Designing a minibinder against a DUF4304 domain-containing protein

The starting design is a helical minibinder of 89 residues, resting against strands and loops of its target, a DUF4304 domain-containing protein.

Target sequence: MFDAQAIDETALRRGFQRKGKTYWMRRTDDFVQLVNLQGSAWSSSQTYLNFGMWPLALGEPKSLAESKMMFRTRAEDLGAADPDALFDAADRLQSLRDLRAALAARSVSGLVSVELRRLLDG

Starting binder sequence: MTRKEVLKKVKDEIAEGRFDIELYAELGKKVLKKEAKKFKKDKDEETLKEIREFKKRLFELLPPEWKNTSYFKNFKKNLDEEVEKLINQ

In silico complex, binder last:
Amino acid sequence: MFDAQAIDETALRRGFQRKGKTYWMRRTDDFVQLVNLQGSAWSSSQTYLNFGMWPLALGEPKSLAESKMMFRTRAEDLGAADPDALFDAADRLQSLRDLRAALAARSVSGLVSVELRRLLDG
Amino acid sequence: MTRKEVLKKVKDEIAEGRFDIELYAELGKKVLKKEAKKFKKDKDEETLKEIREFKKRLFELLPPEWKNTSYFKNFKKNLDEEVEKLINQ
Repeated sequence: MFDAQAIDETALRRGFQRKGKTYWMRRTDDFVQLVNLQGSAWSSSQTYLNFGMWPLALGEPKSLAESKMMFRTRAEDLGAADPDALFDAADRLQSLRDLRAALAARSVSGLVSVELRRLLDG
Repeated sequence: MTRKEVLKKVKDEIAEGRFDIELYAELGKKVLKKEAKKFKKDKDEETLKEIREFKKRLFELLPPEWKNTSYFKNFKKNLDEEVEKLINQ
């Protein structure tokens, strides 16, 4: 189970800003990057640590909701056993080129929108 | 919502390019709970067949590229467990 205080400490060190109770956000040249601590709809004792990205080439995101991000993934899909590992992965995914390479190498997995797929292919 | 209505809702969501898998899980779970009450009362094999078919059709609506993500794996695990609870009543 992930701890919001531990996430916050790591996120702030890496230049993320807290956006409410369970959201952390950072801008890179290519993305708004979002980290979100989410409770499971299936189990009250289980949480997910989500990572999402919005490509700035498509303009500013209208919402910072994790479900609206164009790349959606989780610590498990990044191979991250703890928050530091998740933020290490986020640091390696700061450009469209980084994301393209990571998906091609299968070093990450996630939900990719049609719009983001087009950017990655272009 | 009925089984048919949930399948249509999720199908429409996918067609619109949305991926609110949390919503799809919630809708699926509500239907399964409703069918579980019916099966517990009747122990009817046709009800069990309908539950299995609903689950199968719901999974088939989701894009194939989601199958390697934790989103799909958790979605499938949770709905499979719900059906398993129903069967073992």

In the binder's fifth helix, Tyr71 lies against target Arg72, Thr73, Arg74 and Leu111, while Ser70 hydrogen-bonds to target Asp77. Binder Phe19, in a loop, touches target Arg72, Leu111 and Ser113, and Glu22, in the binder's second helix, forms a salt bridge with that arginine. Both helices also meet target Trp42.

All structures and binding changes here are computed predictions, not measurements. Each candidate makes one swap in the binder and is compared with the baseline, the best design so far.

What is the verdict on N74E: tighter, looser or the same predicted binding?

Result: About the same. In the fifth helix, Asn74 rests on target Tyr48. Glutamate keeps that contact, hydrogen-bonds to the tyrosine, touches target Trp42 and forms a salt bridge with target Arg74. Binder Lys29 and Ser70 lose packing contacts, which may offset these gains.

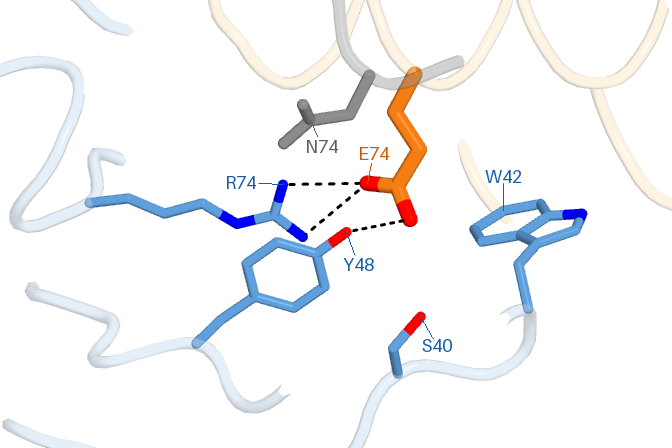
N74E, with the old side chain in gray, the new one in orange, and target Ser40, Trp42, Tyr48 and Arg74 in blue. Dashes in these pictures mark polar contacts in a single prediction; the text counts only contacts that most of the models share.

How is the N68D candidate expected to bind compared with the baseline?

Result: Much as the baseline does. Asn68, in the fourth helix, only grazes target Asp77 and Ser109, and aspartate grazes just Asp77. The position seems too peripheral for the added charge to matter.

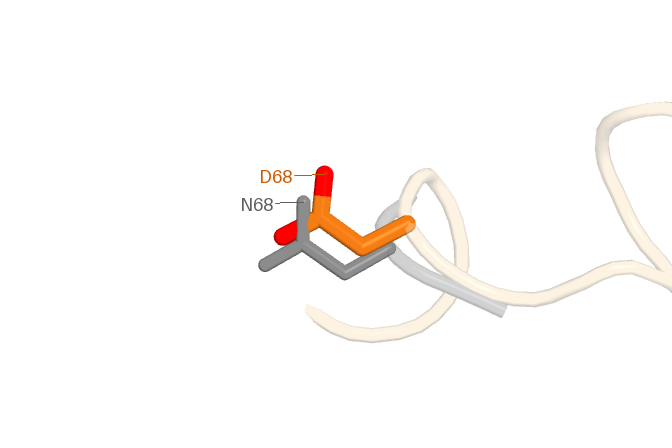
N68D, with no target residue close enough to be drawn.

Is the E22L candidate predicted to be a stronger binder than the baseline?

Result: No, weaker. Glu22 pairs with target Arg72, despite lying near the like charge of target Glu66. With leucine, the binder cannot be placed reliably. Losing the attraction probably costs more than relieving the repulsion saves.

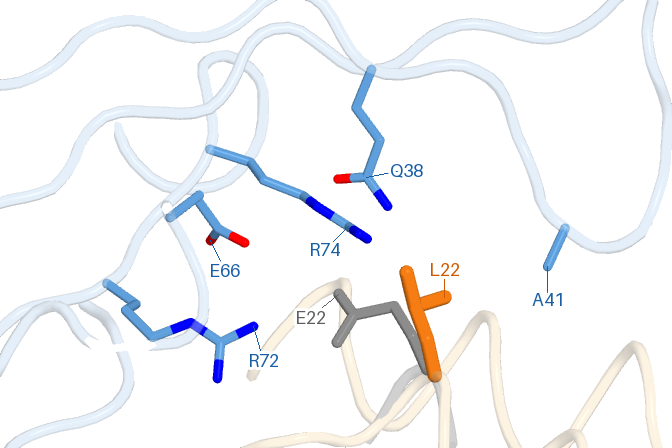
E22L beside target Gln38, Ala41, Glu66, Arg72 and Arg74.

Does the S70K candidate gain or lose predicted affinity?

Result: It loses affinity. Ser70 touches target Glu76 and hydrogen-bonds to target Asp77 through both backbone and side chain. Lysine might seem suited to these acids, but it yields no dependable pose, suggesting that serine's small size and hydroxyl matter more than charge.

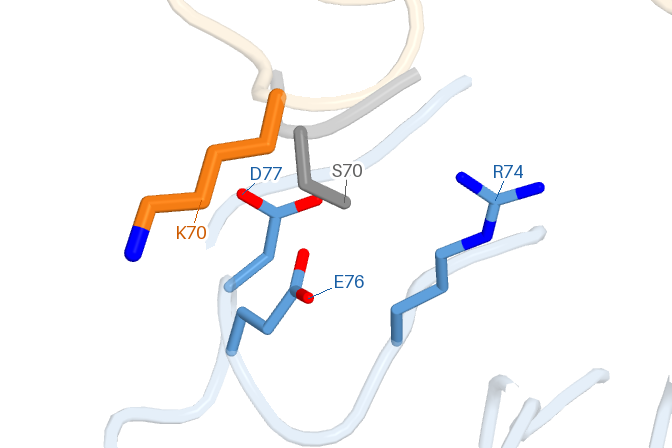
S70K beside target Arg74, Glu76 and Asp77.

Is Y71D good or bad for modelled binding?

Result: Bad. Besides its broad packing, Tyr71 hydrogen-bonds to target Glu66 and the backbone of target Thr73. Aspartate leaves the binding arrangement uncertain, plausibly because it removes the ring and brings a negative charge toward Glu66.

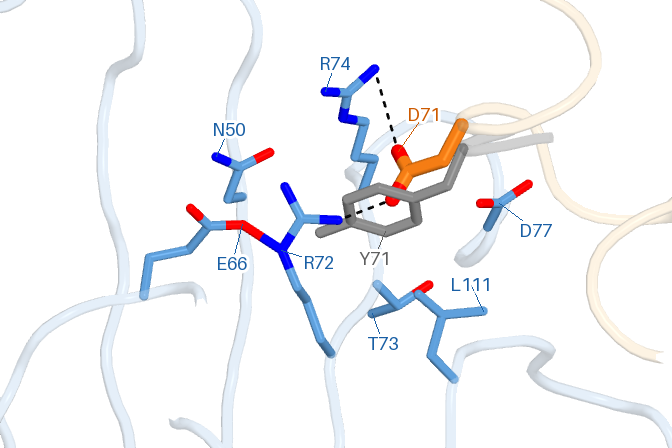
Y71D among target residues including Glu66, Arg72, Thr73, Arg74 and Leu111.

Does E22P make predicted binding tighter, looser or the same?

Result: Looser. Proline cannot reproduce glutamate's salt bridge to target Arg72, and no convincing complex emerges. It may also disturb the second helix, although lost charge is the explanation it shares with leucine.

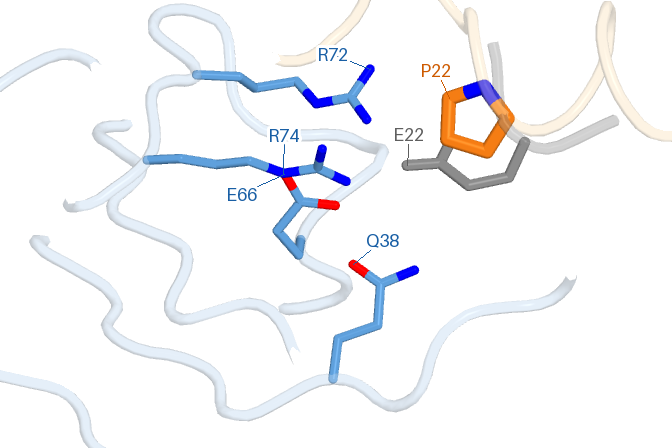
E22P beside target Gln38, Glu66, Arg72 and Arg74.

How does the K29R candidate's computed binding compare with the baseline's?

Result: It is about equal. Lys29, in the second helix, leans on target Trp42, and arginine does likewise. Both offer a long, positively charged side chain, which generally suits an aromatic ring.

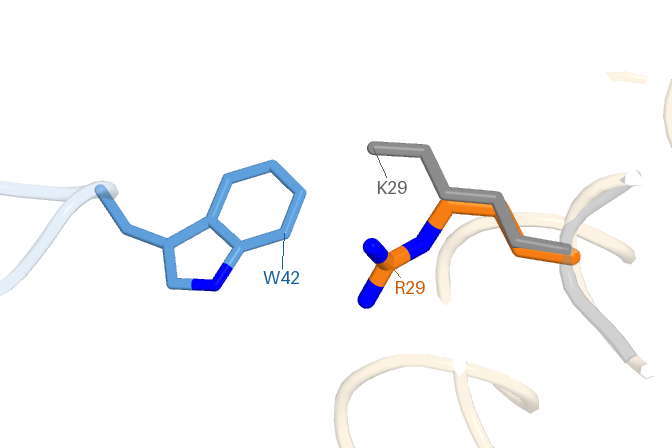
K29R beside target Trp42, with the old binder laid onto the new pose.

Is the F19G candidate expected to bind more strongly than the baseline?

Result: No, about equally. Glycine gives up the ring's packing on target Arg72, Leu111 and Ser113 but keeps the backbone hydrogen bond to Arg72. Binder Ala25 and Ser70 also lose packing, while binder Asp20 gains a salt bridge to target Lys68. Either the ring contributes little or the new bridge compensates.

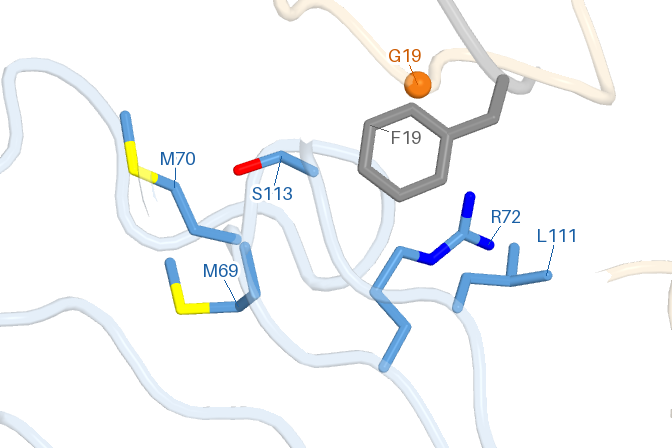
F19G beside target Met69, Met70, Arg72, Leu111 and Ser113.

Is the L79E candidate predicted to gain or lose affinity?

Result: It loses affinity. Leu79, in the fifth helix, sits against target Trp42, and with glutamate the binder's placement becomes unreliable. A charged group is probably a poor substitute in this hydrophobic contact.

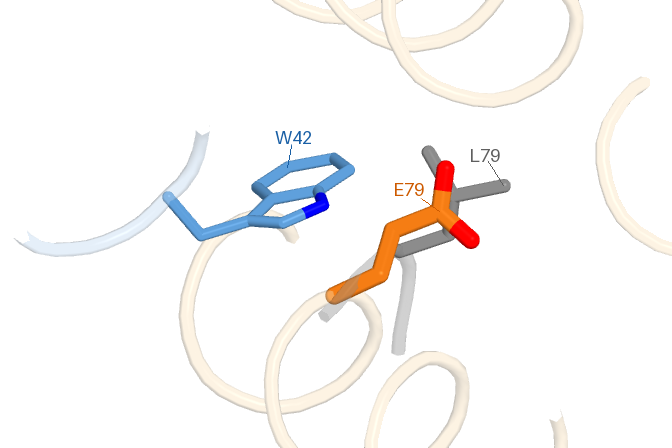
L79E beside target Trp42, with the variant laid onto the earlier design's pose.

Good or bad for predicted binding: K29F?

Result: Neither. Phenylalanine meets target Trp42, as lysine and arginine do. Since all three fare alike, binder position 29 does not appear to need a positive charge.

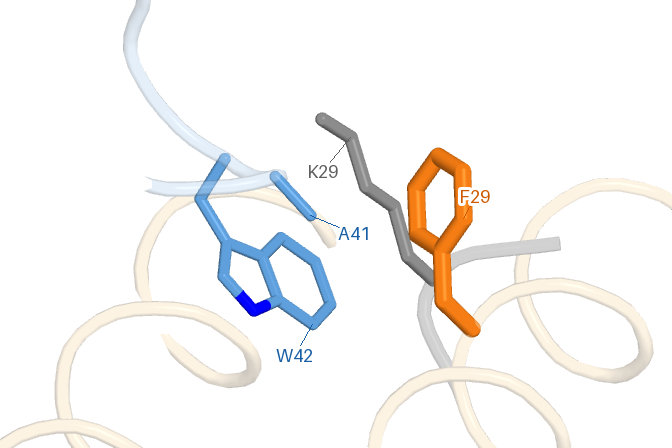
K29F beside target Ala41 and Trp42.

What is the verdict on W66I: tighter, looser or the same modelled binding?

Result: About the same. In the fourth helix, isoleucine preserves tryptophan's contact with target Leu111, so a smaller hydrophobic group seems sufficient. Elsewhere, binder Glu82 reaches target Trp42, while binder Phe19 loses its packing against target Arg72 and Ser113.

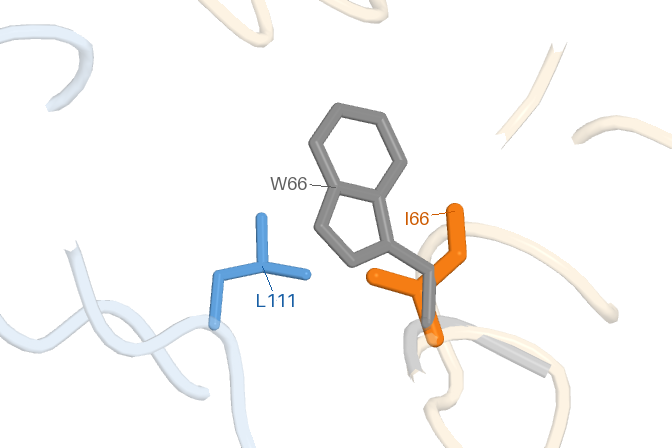
W66I beside target Leu111.

How is the I21F candidate predicted to bind relative to the baseline?

Result: About as tightly. Ile21, in the second helix, just brushes target Arg72, whereas phenylalanine settles against target Leu111 and the pose shifts. Binder Arg18 gains contact with target Lys68 and a salt bridge to target Glu115, and binder Glu22 hydrogen-bonds to target Gln38. Binder Phe19 loses its packing, however, so the changes may cancel. The starting design remains the baseline.

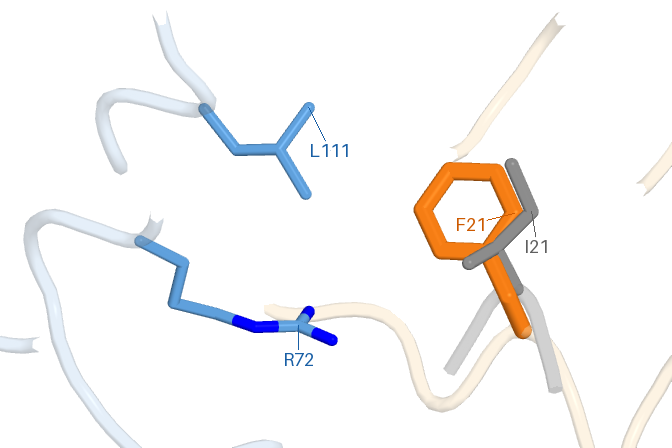
I21F beside target Arg72 and Leu111.

Is the K73R candidate computed to be a stronger binder than the baseline?

Result: Yes, stronger. Lys73, in the fifth helix, has no consistent target partner, but arginine forms a salt bridge with target Asp77, perhaps helped by its broader charged tip. Binder Glu22 and Lys29 gain hydrogen bonds to the backbone of target Ala41, and binder Phe75 meets target Trp42. These gains apparently outweigh reduced packing by binder Phe19 and the loss of Glu22's bridge to target Arg72. K73R joins the baseline.

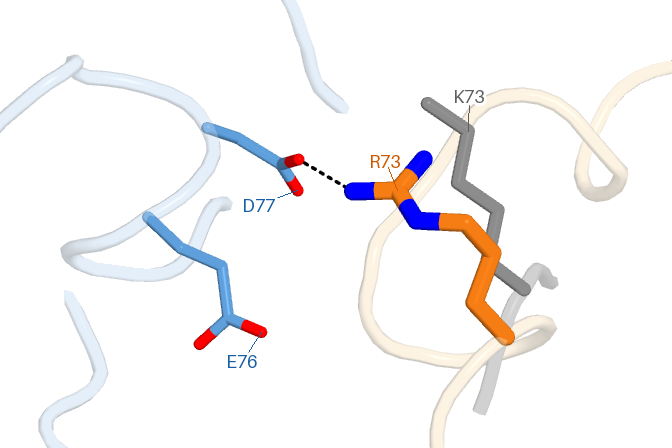
K73R beside target Glu76 and Asp77.

Does the F19T candidate gain or lose predicted affinity against this baseline?

Result: It gains a great deal. Threonine retains phenylalanine's backbone hydrogen bond to target Arg72 and its contact with target Leu111. It adds a hydrogen bond to the backbone of target Met69 and packing against target Met70 and Ser113. A compact side chain with a hydroxyl may supply what neither phenylalanine nor glycine can.

The pose also shifts. Binder Ile21 meets target Leu111, and binder Trp66 hydrogen-bonds to the backbone of target Val112. Binder Glu22 regains target Arg72 while releasing target Ala41 and Arg74, and binder Ala25 leaves target Trp42. F19T is carried forward with K73R.

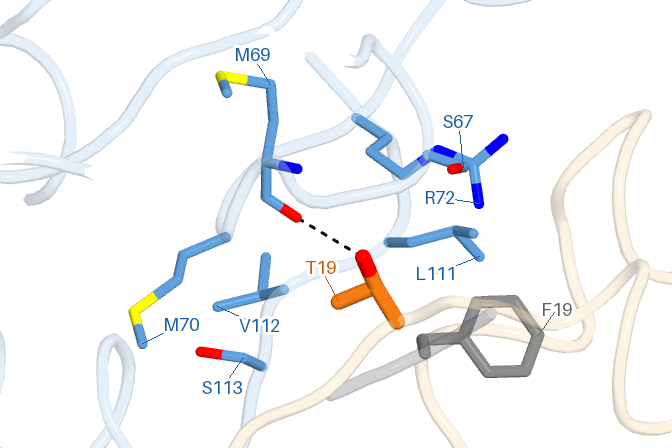
F19T among target residues including Met69, Met70, Arg72, Leu111 and Ser113, with the old binder laid onto the new pose.

Is D20S good or bad for computed binding?

Result: Very bad. Asp20, in the loop, only skims target Ser67, Lys68 and Arg72, and serine skims just Arg72. Yet binder Thr19 loses its hold on target Met69 and Met70, and binder Ile21 leaves target Leu111. New contacts from binder Lys29, Asn68 and Arg73 do not make up the difference. Aspartate may help position the loop.

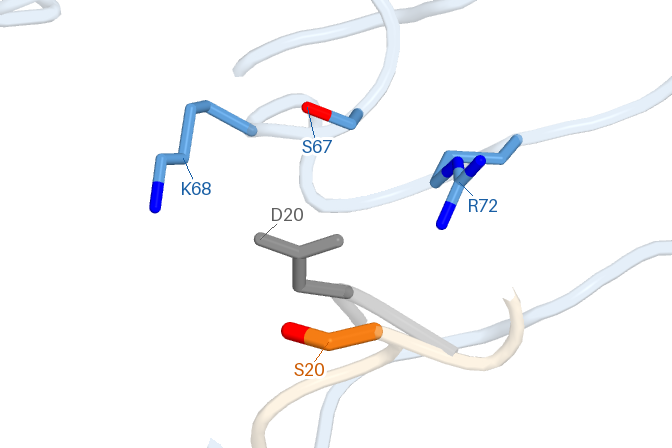
D20S beside target Ser67, Lys68 and Arg72.

Is predicted binding tighter, looser or the same with G28A?

Result: Much looser. Neither glycine nor alanine at this second-helix position steadily touches the target. Binder Lys29 gains contact with target Trp42, but binder Thr19 again parts from target Met69 and Met70, and binder Ile21 from target Leu111. The extra methyl group may alter the binder's internal packing enough to displace them.

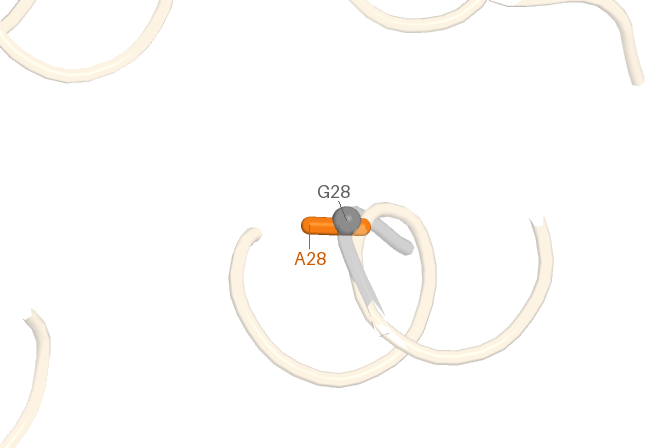
G28A, with the old binder laid onto the new pose and no target residue close enough to be drawn.

How is the N78D candidate expected to bind compared with the baseline?

Result: Much the same. Asn78, in the fifth helix, touches target Trp42 in the starting design but has no lasting partner in this baseline. Aspartate finds none either, which may explain the tolerance. The swap is not kept.

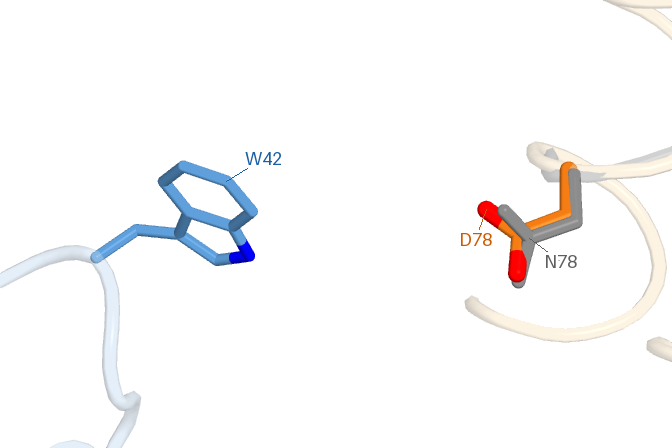
N78D near target Trp42.

Is the E22N candidate predicted to be a stronger binder than the baseline?

Result: No, weaker. Asparagine, shorter and neutral, loses the salt bridge to target Arg72 and finds no steady replacement. New packing by binder Ile14 on target Val114 and binder Thr69 on target Leu111 does not compensate. Polarity alone seems insufficient here.

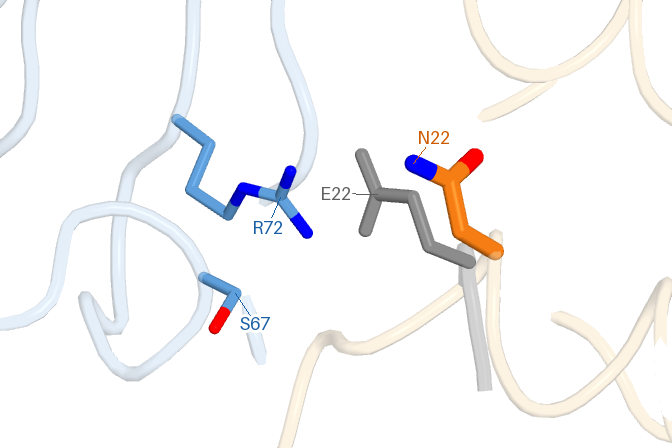
E22N beside target Ser67 and Arg72.

Does the K33D candidate gain or lose modelled affinity?

Result: It loses affinity. Neither residue at this second-helix position makes a stable target contact, so the contacts do not explain the loss.

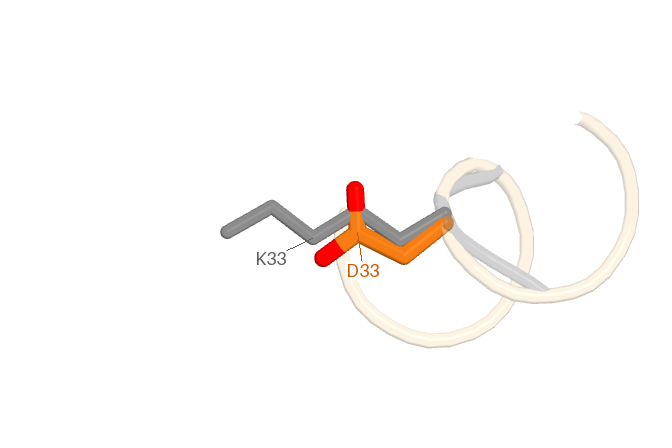
K33D, with the old binder laid onto the new pose and no target residue close enough to be drawn.

The best design overall combines K73R and F19T. It is predicted to bind far better than the starting design, with a confidently modelled interface.

Final binder sequence: MTRKEVLKKVKDEIAEGRTDIELYAELGKKVLKKEAKKFKKDKDEETLKEIREFKKRLFELLPPEWKNTSYFRNFKKNLDEEVEKLINQ

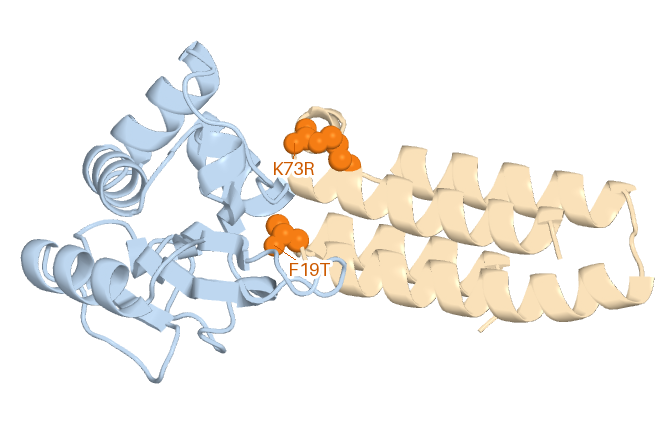
The whole final complex, with the target in pale blue, the binder in pale orange, and the side chains changed by F19T and K73R as orange spheres.

The predictions favor a binder that grips the target strand around Arg72 and the loop around Leu111. At binder position 19 they favor threonine, which can both pack and hydrogen-bond to exposed target backbone, with aspartate beside it at 20. They favor glutamate at 22, facing the target's arginines, a small hydrogen-bonding serine at 70 and tyrosine at 71. Arginine at 73 suits the target's acidic patch, pairing with Asp77 when introduced and Glu76 in the final design. Hydrophobic binder residues at 21 and 66 cover target Leu111, and binder Glu65 adds a salt bridge to target Arg117.

Binder positions 29, 68, 74 and 78 tolerate the swaps tried without a predicted gain. The predictions argue against removing the acid at 20 or 22, placing lysine at 70, or putting an acid at 71 or 79. They also favor keeping binder Gly28 and Lys33, even though neither steadily touches the target.